Side-chain swaps in a minibinder for an Actinomycetes monooxygenase

The target was a monooxygenase from Actinomycetes: MKLSILDQVPLTEHAPTRSAALASGLALAHDADRLGYHRIWFAEHHNSQSFASAAPEMMTALALERTSTIRVGTGAILLPYYPAQKVSETMGLLSEVHPGRVDTGLGRAALNDPNYAAKIASLVQEFGANHPQPEGEPVGGIWVLGAGGSSAPLPGTLGAGYVHGHFLRPVGGEAATSAYREAAAQSGHTPHTVLAVRFVTAGTEERAHELAEALLLWRVRKDFGHDGPIPSTAAAASYQWSAQERARAQERSQALIVGTPATVRAQLLALAESHGADELMLNTLVNDPEDRLNAYQLIADCLID

The starting binder was: MSQKEELFQYLKEEIGMSREQFDELFGIAESGDVLAVLDFFEKLLEDSSDEDLIHYQFQEFLRRFEQIQRNRRQ

Predicted starting complex, target first:
């Protein structure tokens, strides 16, 4: 099973500045390379009190220079903000300098762009012609990220990869990945299916659930309009939850896999099987950078090799 | 153009919202149920790859909605 990382470059109570969050993301890329992860992608976020990076192509460039083997890329460039030519120029430059190591992950987000499909098609055609990839990678290293399923057939038709955001939409992903694979088969392409999953792990169930409570508090407060950094476990332990907040946390927990490494491994593999995923892209949002690195180390020890 | 019509045009342009969807959303907001407003955006934009952008549109809607309701009381 291939393992990869999606890093959203979170702000945390431990490290609340953008500089510290960005440095932590680059350190994670270096550690992920050493730990044997297949790829690390950086997300694109704007106007966020939770996430520090709006320029994943720049984070990709910096991380490529700090690593030697891992694939690095975007998860995802918010393509409606840009002409396809700009994405081609930046990610193409990185692909020339670091041949065979660059992923170009593309998404629509919530934006209305009638040219979205045409932009993807033009990038797949150009990168397929100009940026050959190692065996086992999609045409041109191009990926489409989605969560609802309507975006899934297009990358299949074009020979691109598909990433389903389970952490955004924990139900319905089996149909989305099936539609992607069907479109790939009908068009004569080998499918590349990735499931993006949010997790929390630690050495004990008790500690894993303490970390998860802080993450759920962050998510629930965000749902009620209070965007902010990932809280500490101490702040979460002292928080007075309302009944409405607890009910919402229970709903949001469906998008989260929590437990010891053995528990998380079993659930991750079950999700990969049910979605027909070739790869798991992991995301964890924890306050303490030592807890975050430990989580990725523990899961690498369980699933890589 | 009224503030309500300006809000509709903004949402139509930014995220492709139809008039029918806007009228439903506005009615949900008048009920005061904040999570139902968020859930409406999440359902409408369920194929989004970006949890922050959905949340940004939700907050922008609430901000303009509250301004509209405040001005209607004058």
């Amino acid at each position: 099973m291939k393992l990869s990382i999606l890093d959203q470059v979170p702000l945390t109570e431990h490290a609340p500045t953008r500089s510290a969050a960005l440095a932590s993301g680059l350190a994670l890329a270096h550690d992920a390379d050493r730990l044997g992860y297949h790829r690390i992608w950086f997300a694109e976020h704007h106007n966020s009190q939770s996430f520090a990076s709006a320029a994943p192509e720049m984070m990709t460039a910096l991380a490529l220079e700090r690593t030697s083997t891992i694939r690095v890329g975007t998860g995802a460039i918010l393509l409606p903000y840009y002409p396809a030519q700009k994405v081609s120029e930046t990610m193409g430059l990185l692909s020339e300098v670091h041949p065979g190591r660059v992923d170009t992950g593309l998404g629509r987000a919530a934006l209305n762009d009638p040219n979205y499909a045409a932009k993807i098609a033009s990038l797949v055609q150009e990168f397929g012609a100009n940026h050959p990839q190692p065996e086992g990678e999609p045409v041109g290293g191009i990926w489409v990220l989605g969560a609802g399923g309507s975006s899934a057939p297009l990358p299949g038709t074009l020979g691109a990869g598909y990433v389903h955001g389970h952490f955004l939409r924990p139900v319905g992903g089996e149909a989305a990945t099936s539609a992607y694979r069907e479109a790939a088969a009908q068009s004569g392409h080998t499918p590349h299916t990735v499931l993006a999953v949010r997790f929390v792990t630690a050495g004990t169930e008790e500690r894993a659930h303490e970390l998860a409570e802080a993450l759920l508090l962050w998510r629930v407060r965000k749902d009620f309009g209070h965007d902010g950094p990932i809280p500490s476990t101490a702040a979460a332990a002292s928080y007075q939850w309302s009944a409405q907040e607890r009910a919402r946390a229970q709903e949001r927990s469906q998008a989260l896999i929590v437990g010891t490494p053995a528990t998380v491994r079993a659930q991750l593999l079950a999700l990969a099987e049910s979605h027909g995923a070739d790869e798991l892209m992991l995301n964890t949002l924890v306050n303490d950078p030592e807890d975050r690195l430990n989580a990725y180390q523990l899961i690498a020890d369980c699933l890589i090799d | 153009m009224s503030q309500k019509e300006e809000l509709f045009q903004y949402l139509k342009e930014e995220i492709g919202m139809s008039r029918e969807q806007f009228d439903e959303l506005f009615g949900i907001a008048e009920s005061g149920d904040v999570l139902a407003v968020l859930d409406f955006f999440e359902k409408l934009l369920e194929d989004s790859s970006d949890e922050d952008l959905i949340h940004y549109q939700f907050q922008e809607f609430l901000r303009r909605f509250e301004q509209i309701q405040r001005n209607r009381r004058q």

All structures and binding outcomes here were computed, and none was tested by experiment.

The first mutant combined I15->Y and E42->H. Binder I15 had rested against target A110, while E42, on helix 3, had formed salt bridges with target R219 and R252 and a backbone hydrogen bond to R169. Predicted binding trailed that of the starting design, which remained the incumbent, the best design so far. The mutant could not be placed reliably on the target. Losing an acid beside two arginines was a plausible cause, though the tyrosine may have contributed.

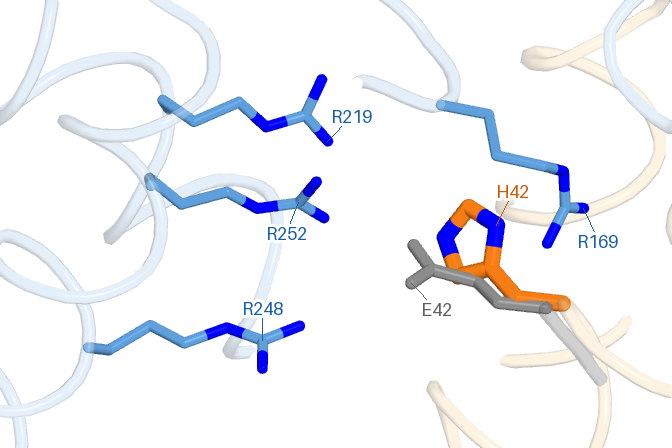
E42->H near target R169, R219, R248 and R252, with the old side chain gray, the new one orange and target residues blue. Each close-up shows one of several predicted models, with close polar atoms joined by dashes; the text goes by what most predictions agree on, which may be fewer bonds.

The next mutant paired E42->Q with E46->Q. Besides the salt bridges of binder E42, this involved loop residue E46, which had leaned on target R169 and shared a backbone hydrogen bond with G148. The complex was expected to form less readily, and again its geometry was uncertain. Glutamine keeps roughly the shape of glutamate without its charge, so the result suggested that charge mattered at one or both positions.

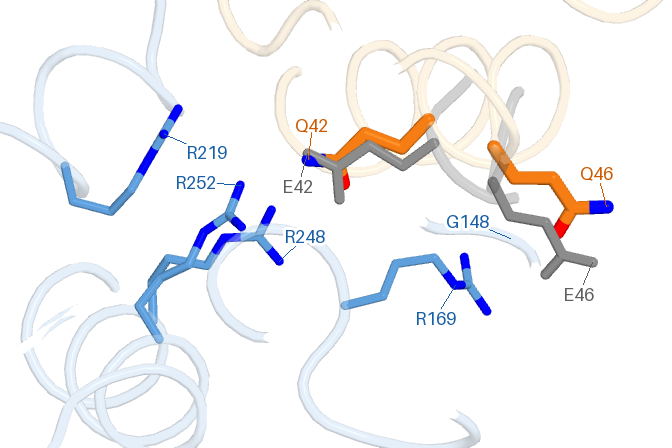
E42->Q and E46->Q with target G148, R169, R219, R248 and R252.

S48->L and D50->Y both fell in the binder's loop. Its S48 had touched target A109 and hydrogen-bonded to the A110 backbone, and its D50 had touched target A109 and bonded to H45. Estimated affinity showed no real departure from the incumbent. L48 now lay against target L168, which Y50 only grazed, while binder D47 gave up contacts with target G148 and S150 and met R108. The loop apparently rearranged at little net cost.

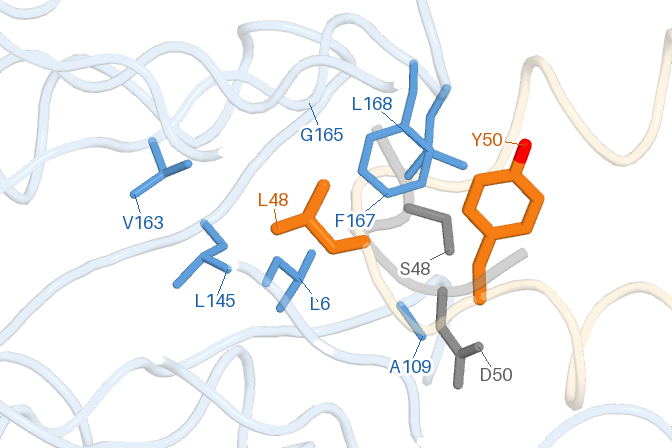
D50->Y and S48->L among target A109, L145, F167 and L168.

D47->N altered a loop residue that had hydrogen-bonded to the backbone of target G148 and S151 and the side chains of S150 and S151. With it installed, the binder was predicted to be inferior. N47 kept only the bond to target S150. Binder E14, I15 and E46 also lost contacts, although S49 gained one. A carboxylate can accept hydrogen bonds on both oxygens, so it probably suited this stretch of backbone amides and hydroxyls better than a neutral amide did.

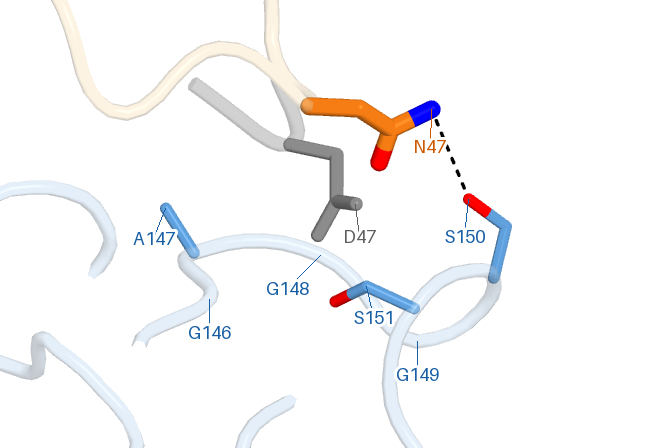
D47->N beside target residues G146 through S151.

Another mutant carried L45->W and Y56->T. Binder L45, on helix 3, had touched target A110, and Y56, on helix 4, had touched target N47. The predicted call was essentially unchanged binding. W45 still met target A110 and added a backbone hydrogen bond to R169, whereas T56 found no lasting partner. With contacts also traded along the binder's loop, gains and losses may have cancelled.

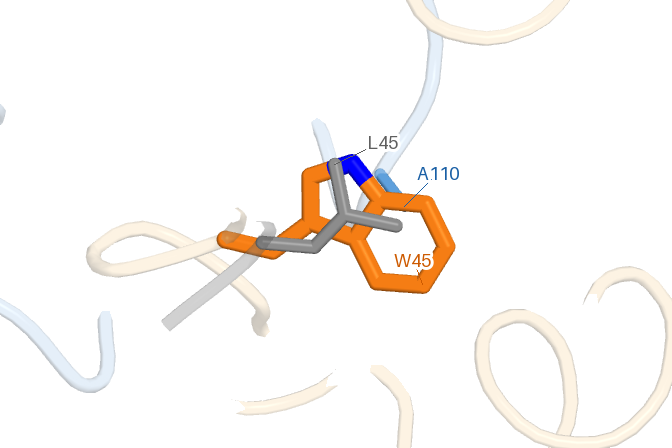
L45->W next to target A110.

E14->K reversed a charge on binder helix 1, at a residue whose backbone had hydrogen-bonded to that of target N112. Modeled binding resembled that of the incumbent. K14 made the same bond, and a contact between backbones presumably depended little on the side chain.

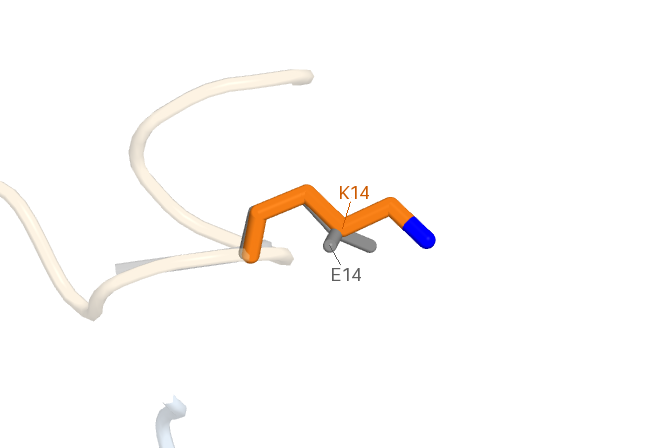
E14->K, with no target residue near enough to be drawn.

L35->D and D47->Q came together. Binder L35, on helix 3, had nestled against target D223, F224 and R248, and D47 had bonded to target G148, S150 and S151. The complex was predicted to form far less readily, and no trustworthy arrangement emerged. An acid probably fitted poorly beside target F224 and D223, and the longer, neutral glutamine may have disrupted the loop's hydrogen bonds, but the two effects could not be separated.

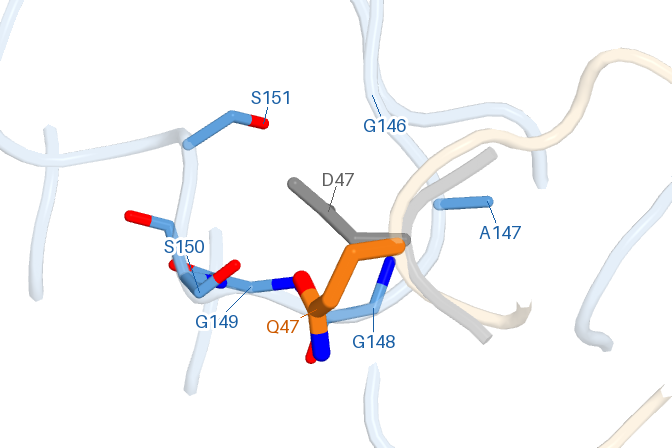
D47->Q, overlaid on the incumbent's pose, with target G146 through S151.

L38->R replaced a helix 3 leucine that had sat against target D223. Computed affinity improved, and this mutant became the incumbent. R38 kept that contact and added a salt bridge to the same aspartate, which likely outweighed its nearness to the positive target residues R219 and R252. Elsewhere, binder V34 reached target F224, and binder S48 and S49 bonded to the target R108 backbone, while binder E14, I15 and D47 each lost a contact.

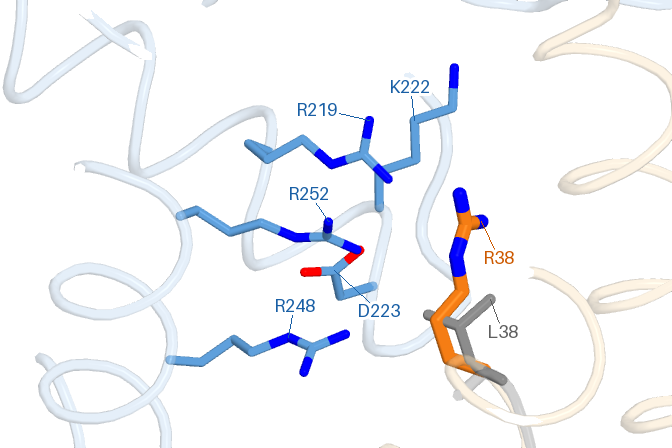
L38->R among target R219, K222, D223, R248 and R252.

Y56->Q changed a binder tyrosine that had no persistent target contact in this incumbent. The resulting binder was predicted to be superior, and the swap was carried forward. Q56 hydrogen-bonded to the backbone of target H46, and binder H55 gained a bond to the backbone of target H226. A flexible amide may have reached the target's main chain more easily than a rigid ring could in this setting.

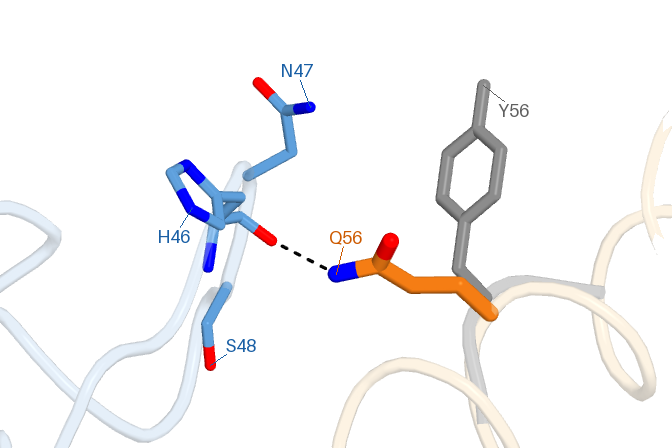
Y56->Q beside target H46, N47 and S48.

R38->K and E46->D both preserved charge. Binder R38 had paired with target D223, and E46 had used its backbone to bond to target G148 and R169. The prediction was that binding would stay about the same, and neither swap was kept. K38 and D46 reproduced those contacts, suggesting that exact side-chain length mattered little. Binder D47 gained bonds to the target backbone, while H55 lost one.

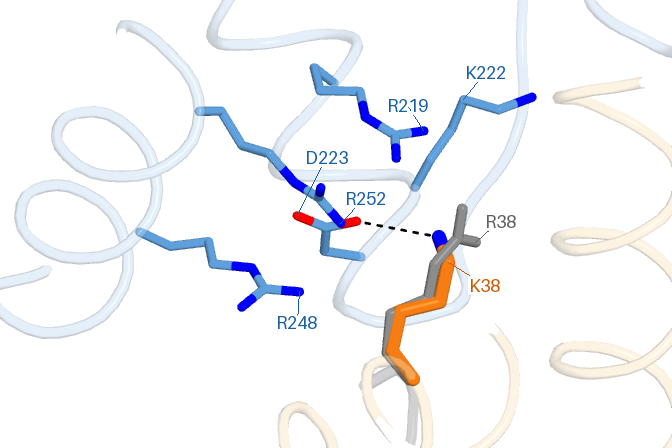
R38->K with target R219, K222, D223, R248 and R252.

D52->E and F65->H both lay on helix 4. Binder D52 had hydrogen-bonded to target H45 and S48, touched F51 and formed a salt bridge with K222, whereas binder F65 had no stable contact. Predicted binding surpassed that of the incumbent, and both swaps were retained. E52 kept the salt bridge and the bond to target S48 and fitted against H45, S48 and F51, though near the negative D227. Binder Q56 added a bond to the target N47 backbone, and binder E42 lost its bridge to target R219. H65 still had no steady contact, so glutamate's extra reach was the likelier explanation, but no mutant isolated it.

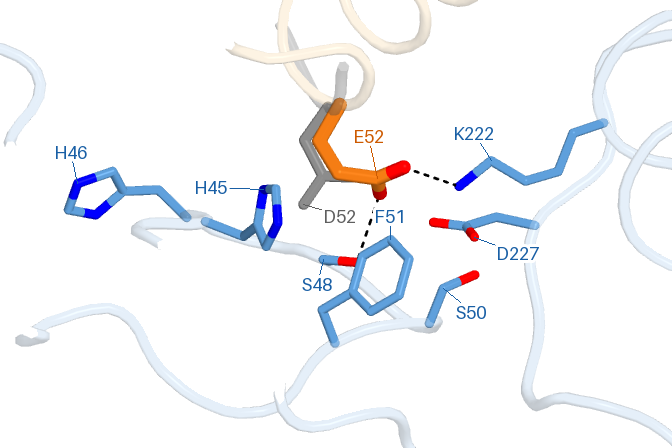
D52->E among target H45, S48, F51, K222 and D227.

L45->R put a charge where the binder's leucine had rested on target A110. The complex was expected to form about as readily, so the incumbent stood. R45 only brushed that alanine, but binder I54 moved against it, perhaps making up the difference.

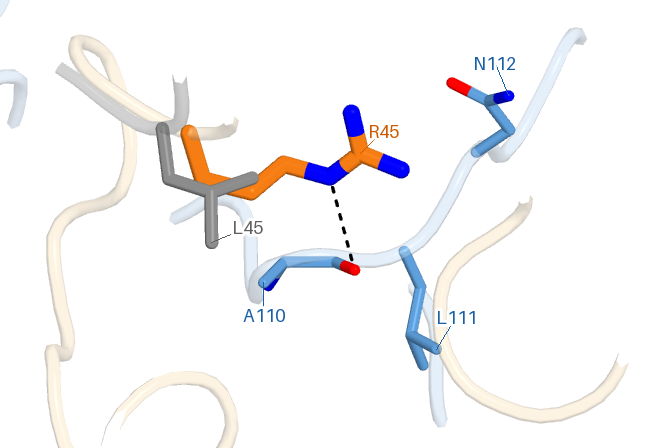
L45->R near target A110, L111 and N112.

L35->V shortened a binder side chain that had touched target D223, F224, Q244 and R248. Estimated affinity stayed level with the incumbent, and leucine was retained. V35 reached only target F224 and R248, and binder F58 and Q59 each lost a contact while E51 gained one. A smaller nonpolar group was apparently enough here.

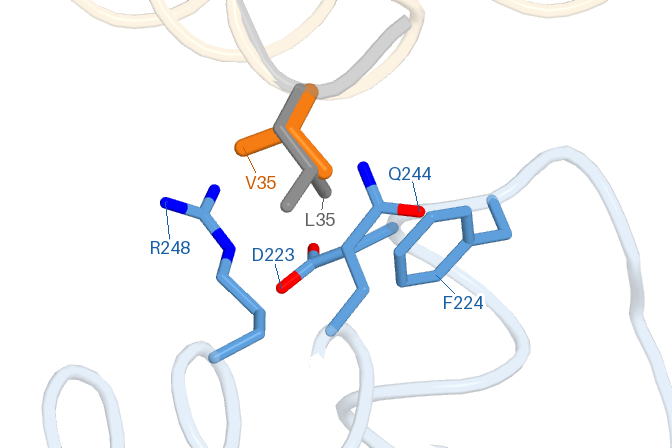
L35->V with target D223, F224, Q244 and R248.

E52->F placed an aromatic ring where the binder's glutamate had paired with target K222, bonded to target S48 and touched H45 and F51. With this swap, the binder was predicted to be far inferior. F52 lay against target H46, N47 and S48 with no salt bridge or hydrogen bond, and binder H55 and Q56 lost their bonds to the target backbone. The site seemed to need an acid, and the bulky ring probably unsettled its neighbors as well.

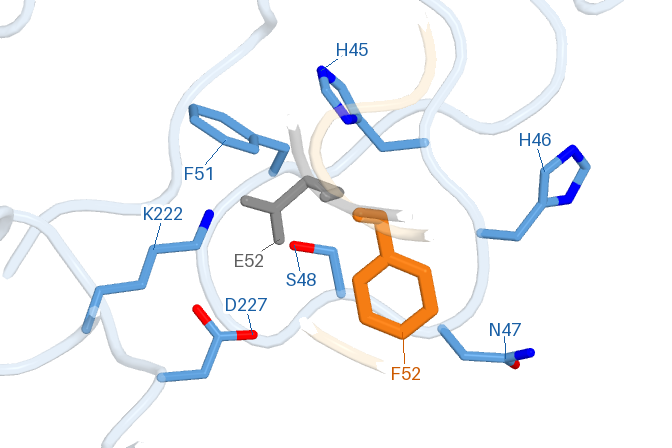
E52->F among target H45, H46, N47, S48, F51 and K222.

R38->K returned alongside Q56->Y. Binder R38 had bridged to target D223, and Q56 had bonded to the backbone of target H46 and N47. The predicted call was no appreciable effect, leaving the incumbent in place. K38 kept the bridge, Y56 leaned on target N47, and binder E42 and H55 regained interactions with target R219 and K222, respectively. Those gains may have offset the lost bonds, so glutamine's earlier advantage appeared to depend on its surroundings.

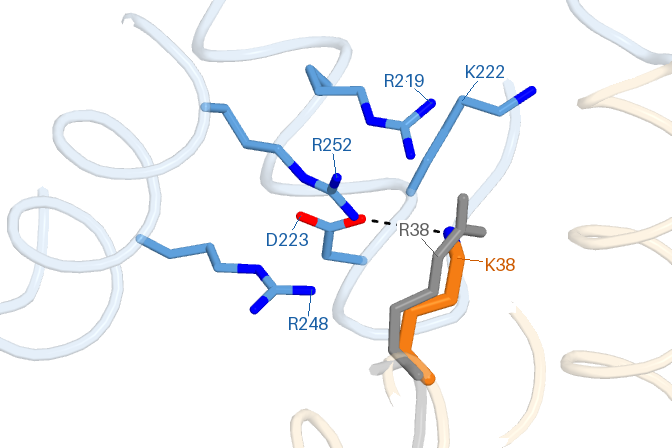
R38->K near target R219, K222, D223, R248 and R252.

S48->Y enlarged a binder loop residue that had only skimmed target A109, A110, A147 and L168. Computed binding resembled that of the incumbent, and serine stayed. Y48 settled against target A109 with no other contact changes, suggesting a position with room to spare but little to gain.

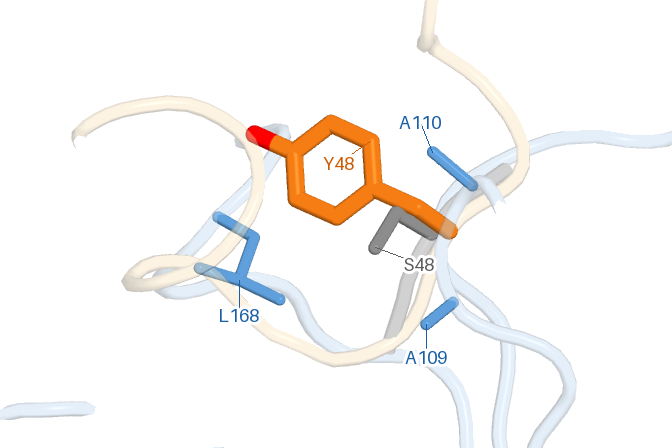
S48->Y beside target A109, A110 and L168.

I15->L was combined with L53->K. Binder I15 had made only glancing contact with target A110, and L53, on helix 4, had lain against target A109 and A110. The complex was predicted to form more readily, and both swaps were kept. L15 lightly touched target A110 and L111, and K53 contacted only A110, which did not explain the gain. The benefit may have been indirect, since binder D47, S48 and D50 gained hydrogen bonds to target A147, R108 and Y81, respectively. Neither swap could be credited alone.

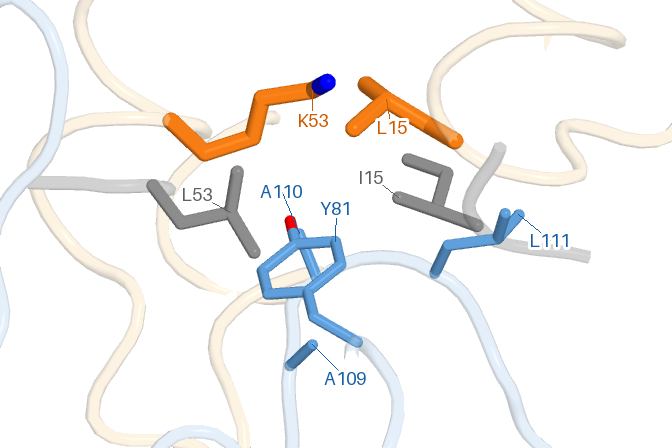
L53->K and I15->L with target Y81, A109, A110 and L111.

That mutant was the best overall, with predicted binding far better than that of the start. It carried I15->L, L38->R, D52->E, L53->K, Y56->Q and F65->H, and its interface was modeled with confidence.

Its sequence was: MSQKEELFQYLKEELGMSREQFDELFGIAESGDVLAVRDFFEKLLEDSSDEEKIHQQFQEFLRRHEQIQRNRRQ

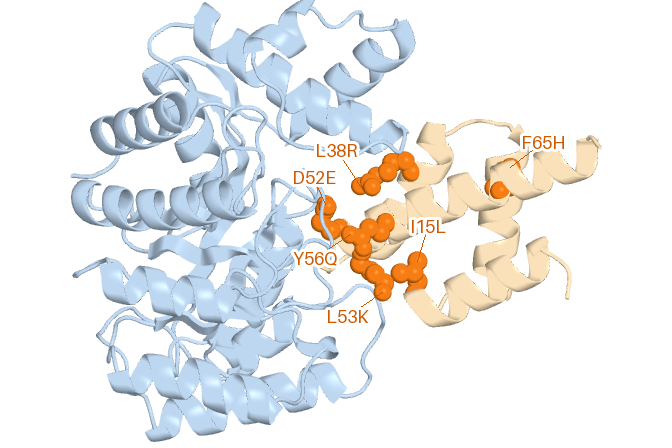
The whole final complex, with the target pale blue, the binder pale orange and side chains that differ from the start as orange spheres.

Taken together, the predictions favored a binder that held this target through helix 3, the following loop and helix 4. On helix 3, they favored a nonpolar residue at 35, leucine or valine, against target F224, and a positive residue at 38, arginine or lysine, beside target D223. Acids at binder 39 and 42 paired with target R248 and R252. In the loop, they favored aspartate at 47, bonding along target A147 through S151. On helix 4, they favored an acid at 52, glutamate in the best design, facing target K222 and S48. Binder H55, Q56 and Q59 supplied hydrogen bonds to the target backbone, though glutamine at 56 was not always needed, and binder F58 rested on target F224. L15 and K53 were favored as a pair.

Binder positions 14, 45 and 48 tolerated quite different side chains with little predicted change. The swaps to avoid were an amide at 47 and an aromatic ring at 52, and probably also an acid at 35 or loss of the acid at 42, although those two were seen only alongside other swaps.